Client: How can a nanobody grip a surface where charged side chains, which favor water, lie among hydrophobic ones, which favor burial? My target is a Mycobacteriaceae protein containing a transcription elongation factor GreA/GreB C-terminal domain.

Target: MPSTNGIDARDQLILDGQAVPGAWVTVSFNGDPDDTDVFQLVLPAEAKALGDTCSVECPLGKALVATHIGETRRYMTESGRSMAITVLAVDSVNPNATAGR

Starting nanobody: QVQLVESGGGLVQPGGSLRLSCAASGFTFSGSRIKTMGWFRQAPGQGLEAVAAISLYDGSTYYADSVKGRFTISRDNSKNTLYLQMNSLRAEDTAVYYCAASTRIYSFGVSGFDYWGQGTLVTVSS

In silico complex, binder last:
């Protein structure tokens, strides 16, 4: 029998549309479908200074952890600005990955 | 429409200081889809290099290793202006410096920035 690991628990949560560490999350800001971004939720030790990562301990990451596609959360920026964030997609790989530059 | 205009470049001796400014129009730092601003530079014969960036969303900053401790990025929301304070300048800091803006929170590379100024020349020479 070919040996394959089953989908691990994190990958199953991502397939179910839940924003967990390791997931690539696509969001929209303030209800504007044209104002979007995509980044990877990560544990603090995995956050990169040059990269599309969002620590689960930063205000945005805290707001997104454990949410599902379709959910909207509000969070406060460092300057005190209230932002609405809606989860549009949750992926196990970078959805914008293309041939490198 | 978004416009970025740099100023403050010039000739300075090694060890000197300059402060670059980037006047932004067509958006406000406090109420727009622009989430990150930064400074890039291009030395003669080189590609674009990210120098520093700041999130307008949470104030976090990024610095290239080559400028850490010498350069400081900052902003003044009331003036809609981004700054780069450059201290302890070296000959290798000679470049055209560009202000740039992005609608992405966490992308600090060249490909993540959609709006660019025309640049200001900084020359560090004895």
């Amino acid at each position: 029998m070919p040996s394959t690991n089953g989908i691990d628990a994190r990958d199953q949560l991502i397939l179910d549309g839940q924003a967990v560490p390791g997931a690539w999350v696509t969001v929209s800001f303030n209800g504007d479908p044209d104002d979007t971004d995509v980044f990877q939720l990560v544990l603090p030790a995995e956050a990169k200074a040059l990269g599309d990562t969002c620590s689960v301990e930063c205000p945005l990451g805290k707001a997104l952890v454990a949410t599902h596609i379709g959910e909207t959360r509000r969070y406060m920026t460092e300057s005190g600005r209230s932002m609405a964030i809606t989860v549009l997609a949750v992926d196990s790989v970078n959805p914008n990955a293309t041939a490198g530059r | 429409q978004v416009q970025l205009v740099e100023s403050g470049g010039g000739l300075v001796q090694p060890g000197g200081s300059l402060r670059l400014s980037c006047a932004a129009s067509g958006f406000t730092f406090s109420g727009s889809r622009i989430k990150t601003m930064g400074w890039f530079r291009q030395a003669p014969g080189q590609g674009l290099e990210a120098v520093a960036a700041i999130s307008l969303y949470d104030g976090s900053t990024y610095y290239a290793d080559s400028v850490k401790g010498r350069f400081t990025i900052s902003r003044d929301n009331s003036k809609n202006t981004l700054y780069l304070q450059m201290n302890s300048l070296r000959a290798e800091d000679t470049a055209v410096y560009y202000c740039a803006a992005s609608t992405r929170i966490y992308s600090f590379g060249v490909s993540g920035f959609d709006y660019w100024g025309q640049g200001t020349l900084v020359t560090v020479s004895s």

Consultant: It has to replace the water it displaces with suitable partners, and the starting design has no reliably placed complex. All structures and binding outcomes here are computed predictions, not measurements. Numbering is sequential along each chain, without an antibody scheme.

Client: Is Y106F, in CDR3, predicted to hurt binding?

Consultant: No, predicted binding is essentially unchanged. The mutation removes a hydroxyl, but neither version docks convincingly, so contacts cannot be compared. The starting design remains the template, our best so far.

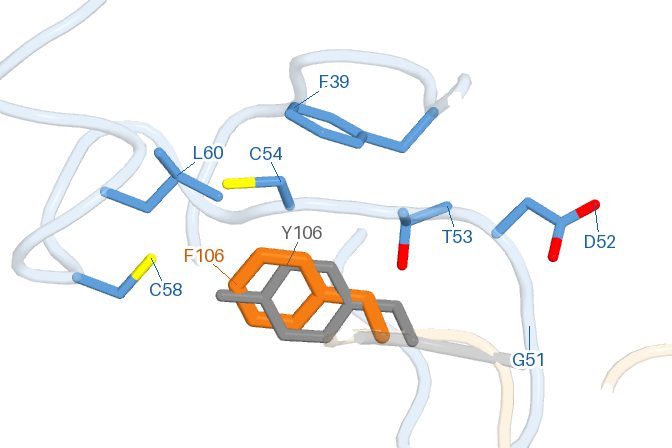
Y106F is shown near target F39, C54 and L60, with the old side chain gray, the new one orange and target residues blue. Only one of the repeated predictions is pictured each time, with dashes for its possible hydrogen bonds; the discussion ignores those that don't recur across predictions.

Client: Would one anticipate a drop in predicted binding from G31D/G109A?

Consultant: No, better binding is predicted, and this becomes the template. In CDR1, D31 forms a salt bridge with target R81, while A109 in CDR3 grazes target L50. The charge pair is a plausible contributor, but the mutations arrive together, so neither earns sole credit.

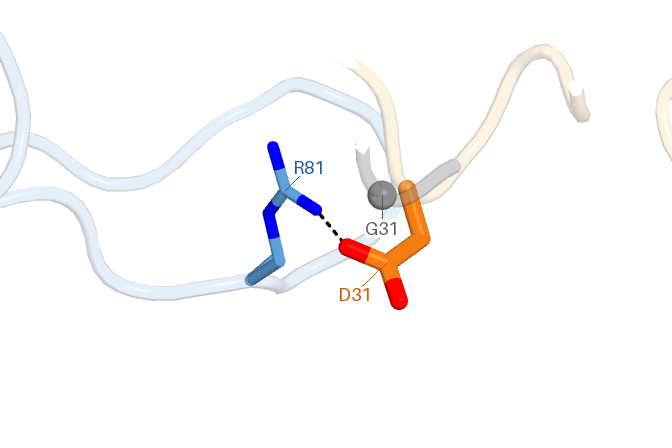
G31D is shown with target R81.

Client: Is K35L, in CDR1, expected to bind worse than the template?

Consultant: Yes, far worse in the prediction. The binder's K35 lies against target F29 and pairs with target D35, whereas the leucine design has no dependable pose. Leucine keeps hydrocarbon but drops the charge, which probably matters here.

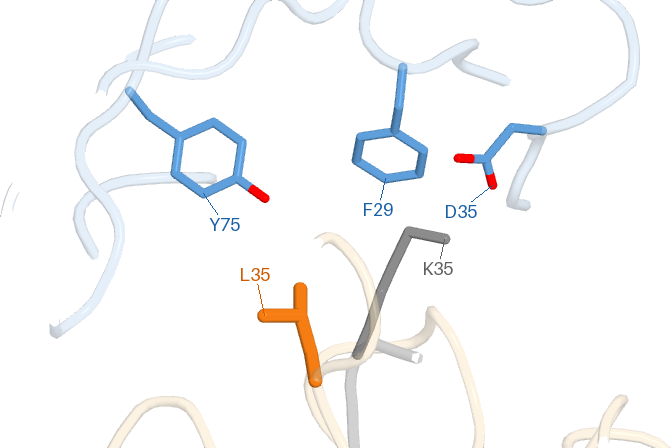
K35L is shown with target F29, D35 and Y75.

Client: How would predicted binding shift with R33Y, also in CDR1?

Consultant: It would likely weaken. The binder's R33 hydrogen-bonds to the backbone of target D34 and rests against target D35, forming a salt bridge. With tyrosine, docking becomes uncertain, suggesting that this acidic loop prefers a cation.

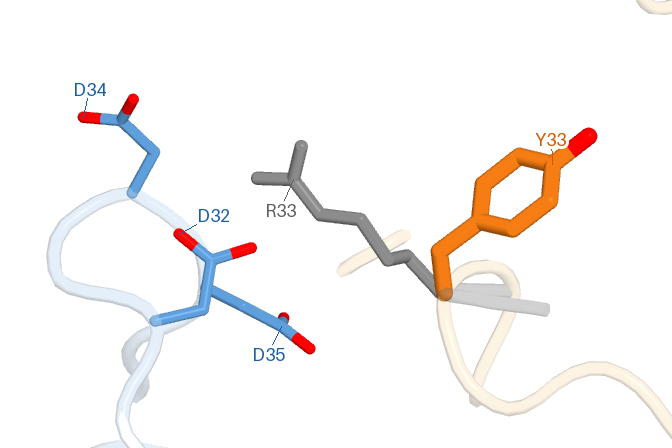
R33Y is laid onto the earlier design's pose beside target D32, D34 and D35.

Client: Is D31G/G112E an improvement or a regression?

Consultant: A predicted regression, with no settled pose. Glycine cannot keep the bridge to target R81, and glutamate adds charge at a CDR3 position that had no consistent contact. Either could be responsible.

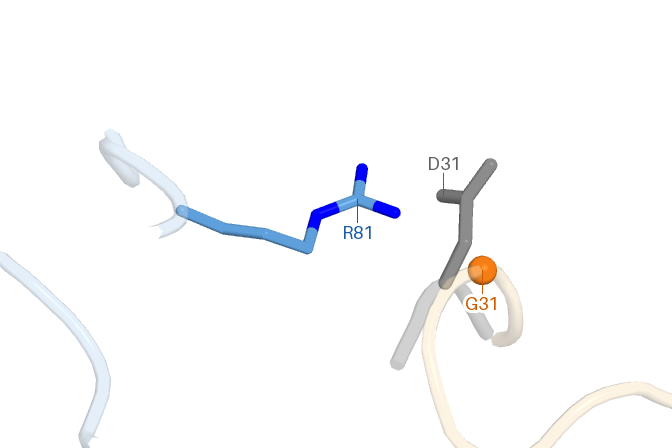
D31G is shown with target R81.

Client: Quick check on Y57H, in CDR2: gain, loss or wash?

Consultant: A predicted gain, and it joins the template. Histidine keeps tyrosine's packing against target T77 and M83 and its backbone bond with E78. It gives up target F29, but hydrogen-bonds to target Y75 through its side chain instead of its backbone. The smaller polar ring may fit better, although binder F108 also gains contact with target L50.

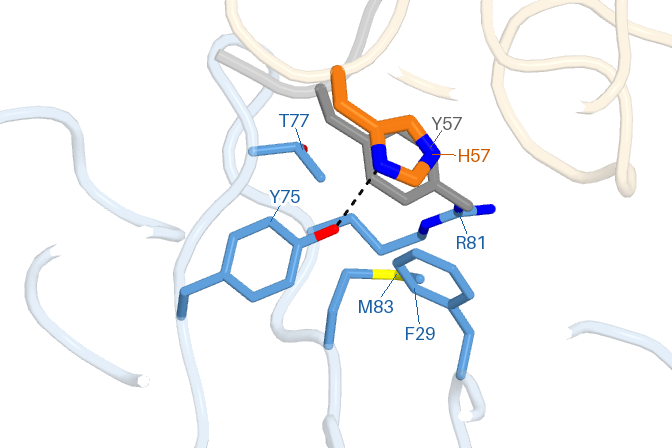
Y57H is shown with target F29, Y75, T77 and M83.

Client: Does K35M hurt modelled binding?

Consultant: Yes, predicted binding drops sharply. Methionine loses lysine's contacts with target F29 and D35, only brushing Y75, T77 and M83. The pose shifts: binder R33 reaches target F29, but D31 loses target R81, and H57 loses target Y75 and M83. As with leucine, hydrocarbon alone seems insufficient.

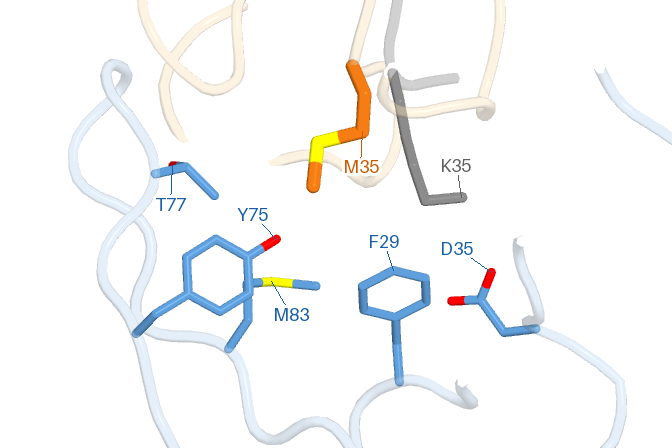
K35M is shown with target F29, D35, Y75 and M83.

Client: On this template, would Y106F be expected to bind less well?

Consultant: Yes, binding is predicted to weaken. Tyrosine sits against target C54 and L60; phenylalanine keeps both and adds F39, D52 and T53. Those contacts do not explain the decline.

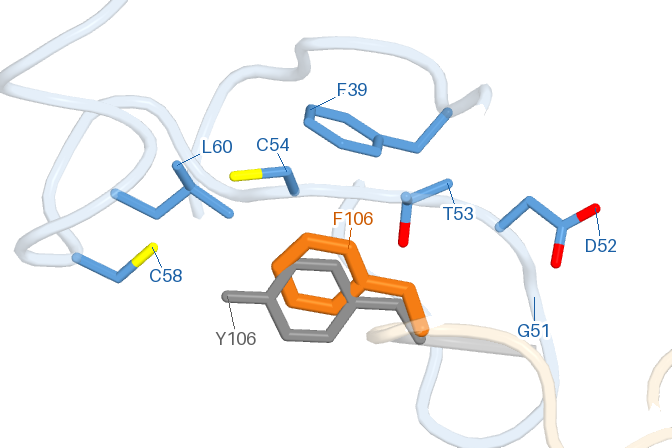
Y106F is shown with target F39, D52, T53, C54 and L60.

Client: Is S30D/S107N predicted to bind worse than the template?

Consultant: No, it is predicted to be equivalent, so the template stays. In CDR1, D30 skims target S79 and R81, where serine skimmed R81. In CDR3, N107 meets target D52 more fully than serine, but binder F108 loses target L50. These changes may offset each other.

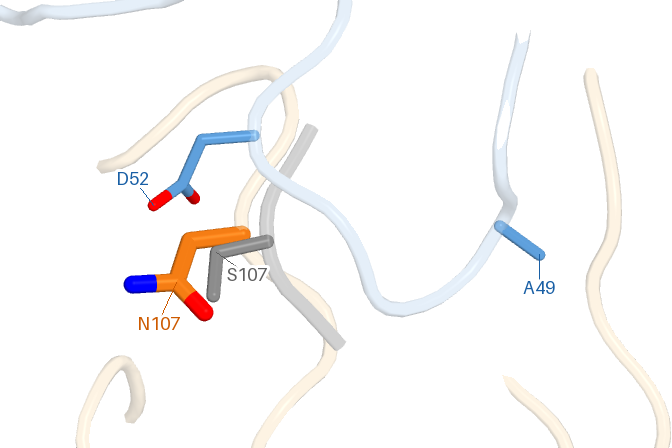
S107N is shown with target A49 and D52.

Client: How would modelled binding shift with S107Y?

Consultant: It would probably not shift, and serine stays. Tyrosine also leans more fully on target D52, while binder F108 again leaves target L50. Extra bulk here apparently brings no net benefit.

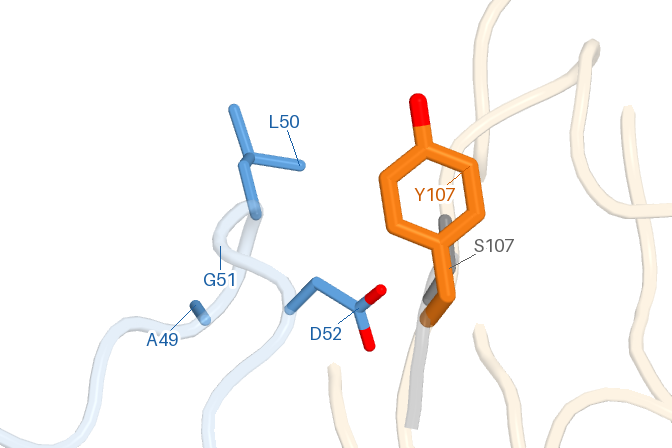
S107Y is shown with target A49, L50 and D52.

Client: Is H57T an improvement or a regression?

Consultant: A large predicted regression. Histidine engages target Y75, T77, E78 and M83, while the threonine design cannot be placed reliably. Threonine can hydrogen-bond, but probably lacks the reach and flat surface that histidine and tyrosine share.

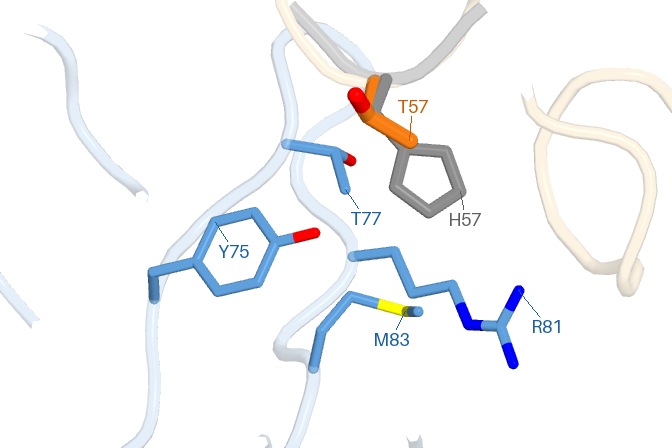
H57T is shown with target Y75, T77 and M83.

Client: And D31R/R33G: gain, loss or wash?

Consultant: A heavy predicted loss, leaving no credible pose. In the template, D31 pairs with target R81, while R33 bridges to target D32 and lies along D34 and D35. One mutation puts like charges together and the other deletes a cationic side chain; their effects cannot be separated.

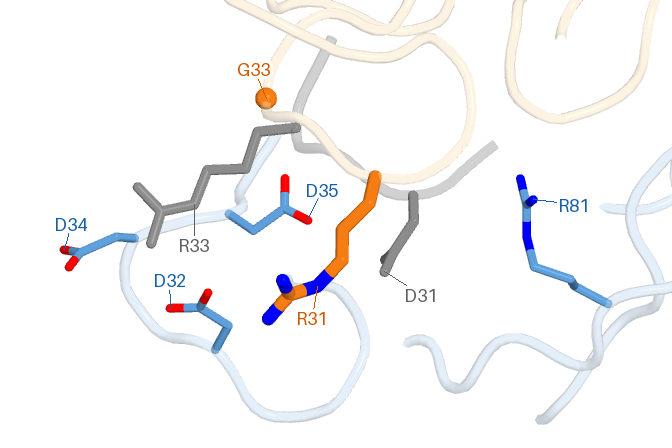
D31R/R33G is shown with target D32, D34, D35 and R81.

Client: Does R33Y hurt predicted binding now that H57 is present?

Consultant: Yes, it is predicted to hurt. Tyrosine still rests on target D35, but arginine's bridge to D32 and contact with D34 disappear. This again suggests that the target loop favors positive charge.

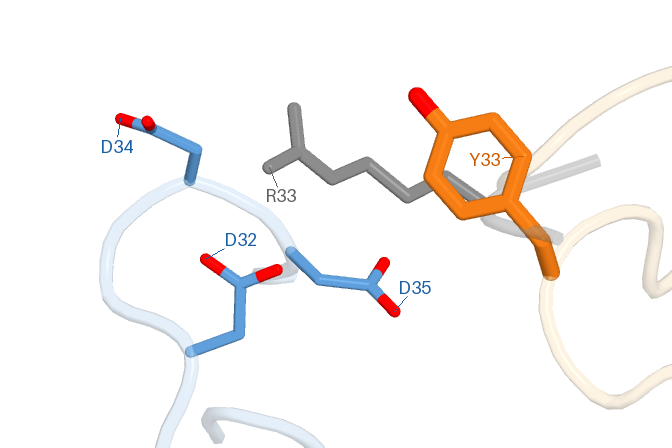
R33Y is shown with target D32, D34 and D35.

Client: Would one anticipate a decline in modelled binding from T36S/Y106F?

Consultant: Yes, this design is predicted to bind less well. Neither residue at CDR1 position 36 touches the target consistently. F106 adds target F39 to C54 and L60, but binder I105 loses F39, and binder R104 loses its hydrogen bond to the target V38 backbone. Y106F alone is already unfavorable, so T36S need not be to blame.

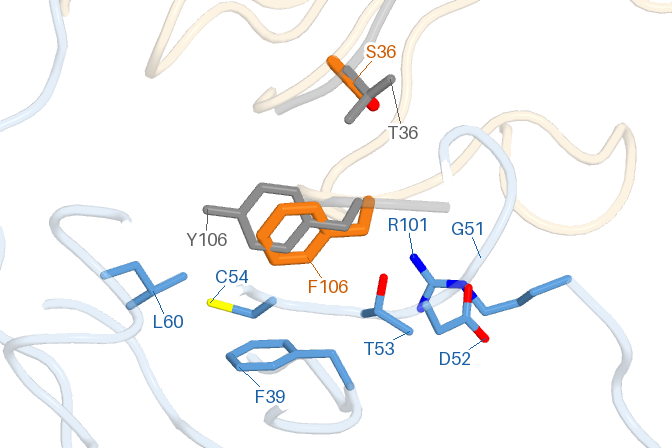
T36S/Y106F is shown with target F39, C54, L60 and R101.

Client: Is S30W modelled as a worse binder than the template?

Consultant: Yes, it is predicted to be worse. Serine only grazes target R81, whereas W30 hydrogen-bonds to it through the binder's backbone. That added bond leaves the decline unexplained.

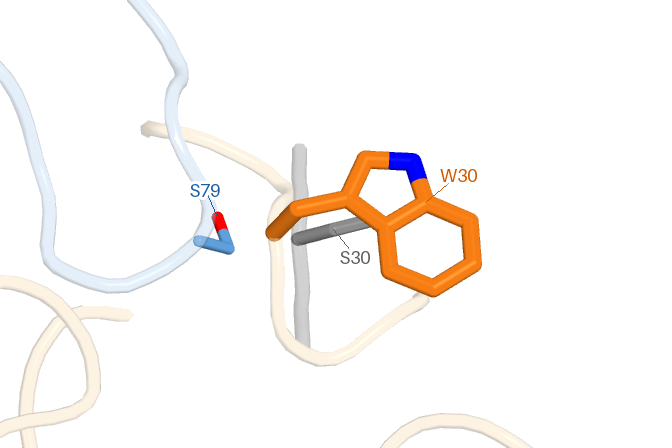
S30W is shown with target S79.

Client: How would predicted binding shift with D58E, in CDR2?

Consultant: It would probably strengthen, and the mutation enters the template. Aspartate only brushes target C58 and E78, while glutamate settles against C58. The charge is unchanged, so the extra methylene's reach may be what helps, even though binder R104 loses its bond to the target V38 backbone.

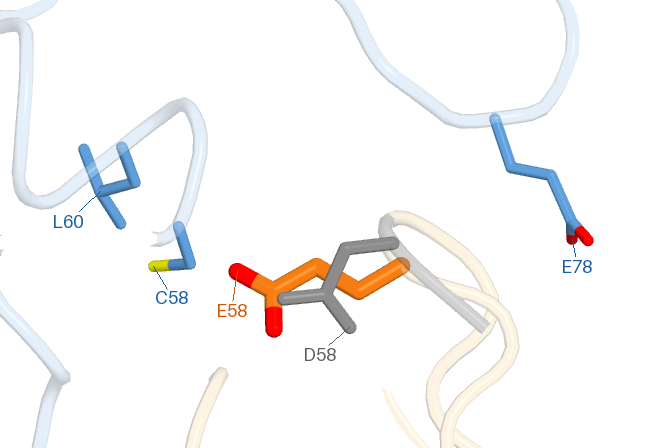
D58E is shown with target C58, L60 and E78.

Client: With E58 in place, is Y106F an improvement or a regression?

Consultant: A predicted regression. Tyrosine now contacts target F39, D52, T53, C54 and L60, and phenylalanine loses D52 and T53. Since phenylalanine fares worse whether it gains or loses contacts, the hydroxyl seems useful once the binder has a defined pose, though no specific hydrogen bond accounts for it.

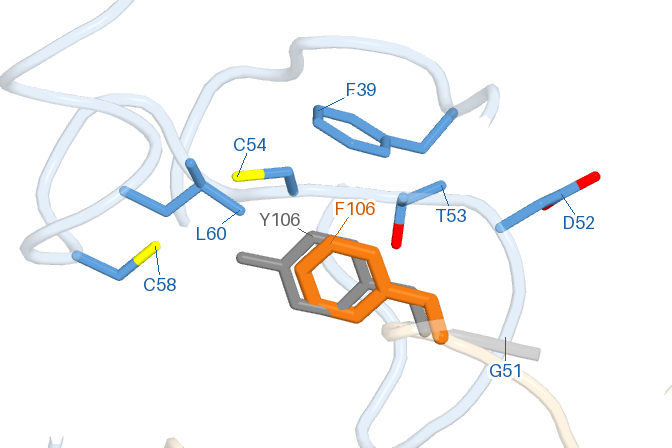
Y106F is shown with target F39, D52, T53, C54 and L60.

Client: Which design is best overall?

Consultant: The one carrying G31D/Y57H/D58E/G109A. Its predicted binding is far better than the starting design's, with moderate confidence in the interface.

Final nanobody: QVQLVESGGGLVQPGGSLRLSCAASGFTFSDSRIKTMGWFRQAPGQGLEAVAAISLHEGSTYYADSVKGRFTISRDNSKNTLYLQMNSLRAEDTAVYYCAASTRIYSFAVSGFDYWGQGTLVTVSS

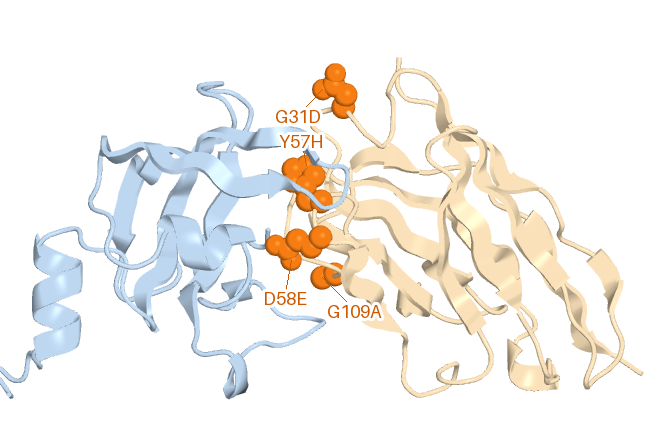
The final complex shows the target in pale blue, the binder in pale orange and the side chains of G31D/Y57H/D58E/G109A as orange spheres.

Client: What does this target want from a binder?

Consultant: The predictions favor complementary charges in CDR1: aspartate at 31 facing target R81, and R33 and K35 facing the acidic loop around target D35. In CDR2, they favor a compact, hydrogen-bonding ring at 57 against target Y75, T77 and M83, and glutamate's length at 58. In CDR3, they favor tyrosine at 106 over target F39, C54 and L60.

Other modelled contacts are untested by mutation. Binder R104 pairs with target D37 and D52, and framework R75 with target E78. Binder I105 covers target F29 and F39, while Y62 and F108 cover target A49 and L50.

The predictions argue against neutral replacements at binder positions 33 and 35, threonine at 57, phenylalanine at 106 and tryptophan at 30, and they show no reward for enlarging 107.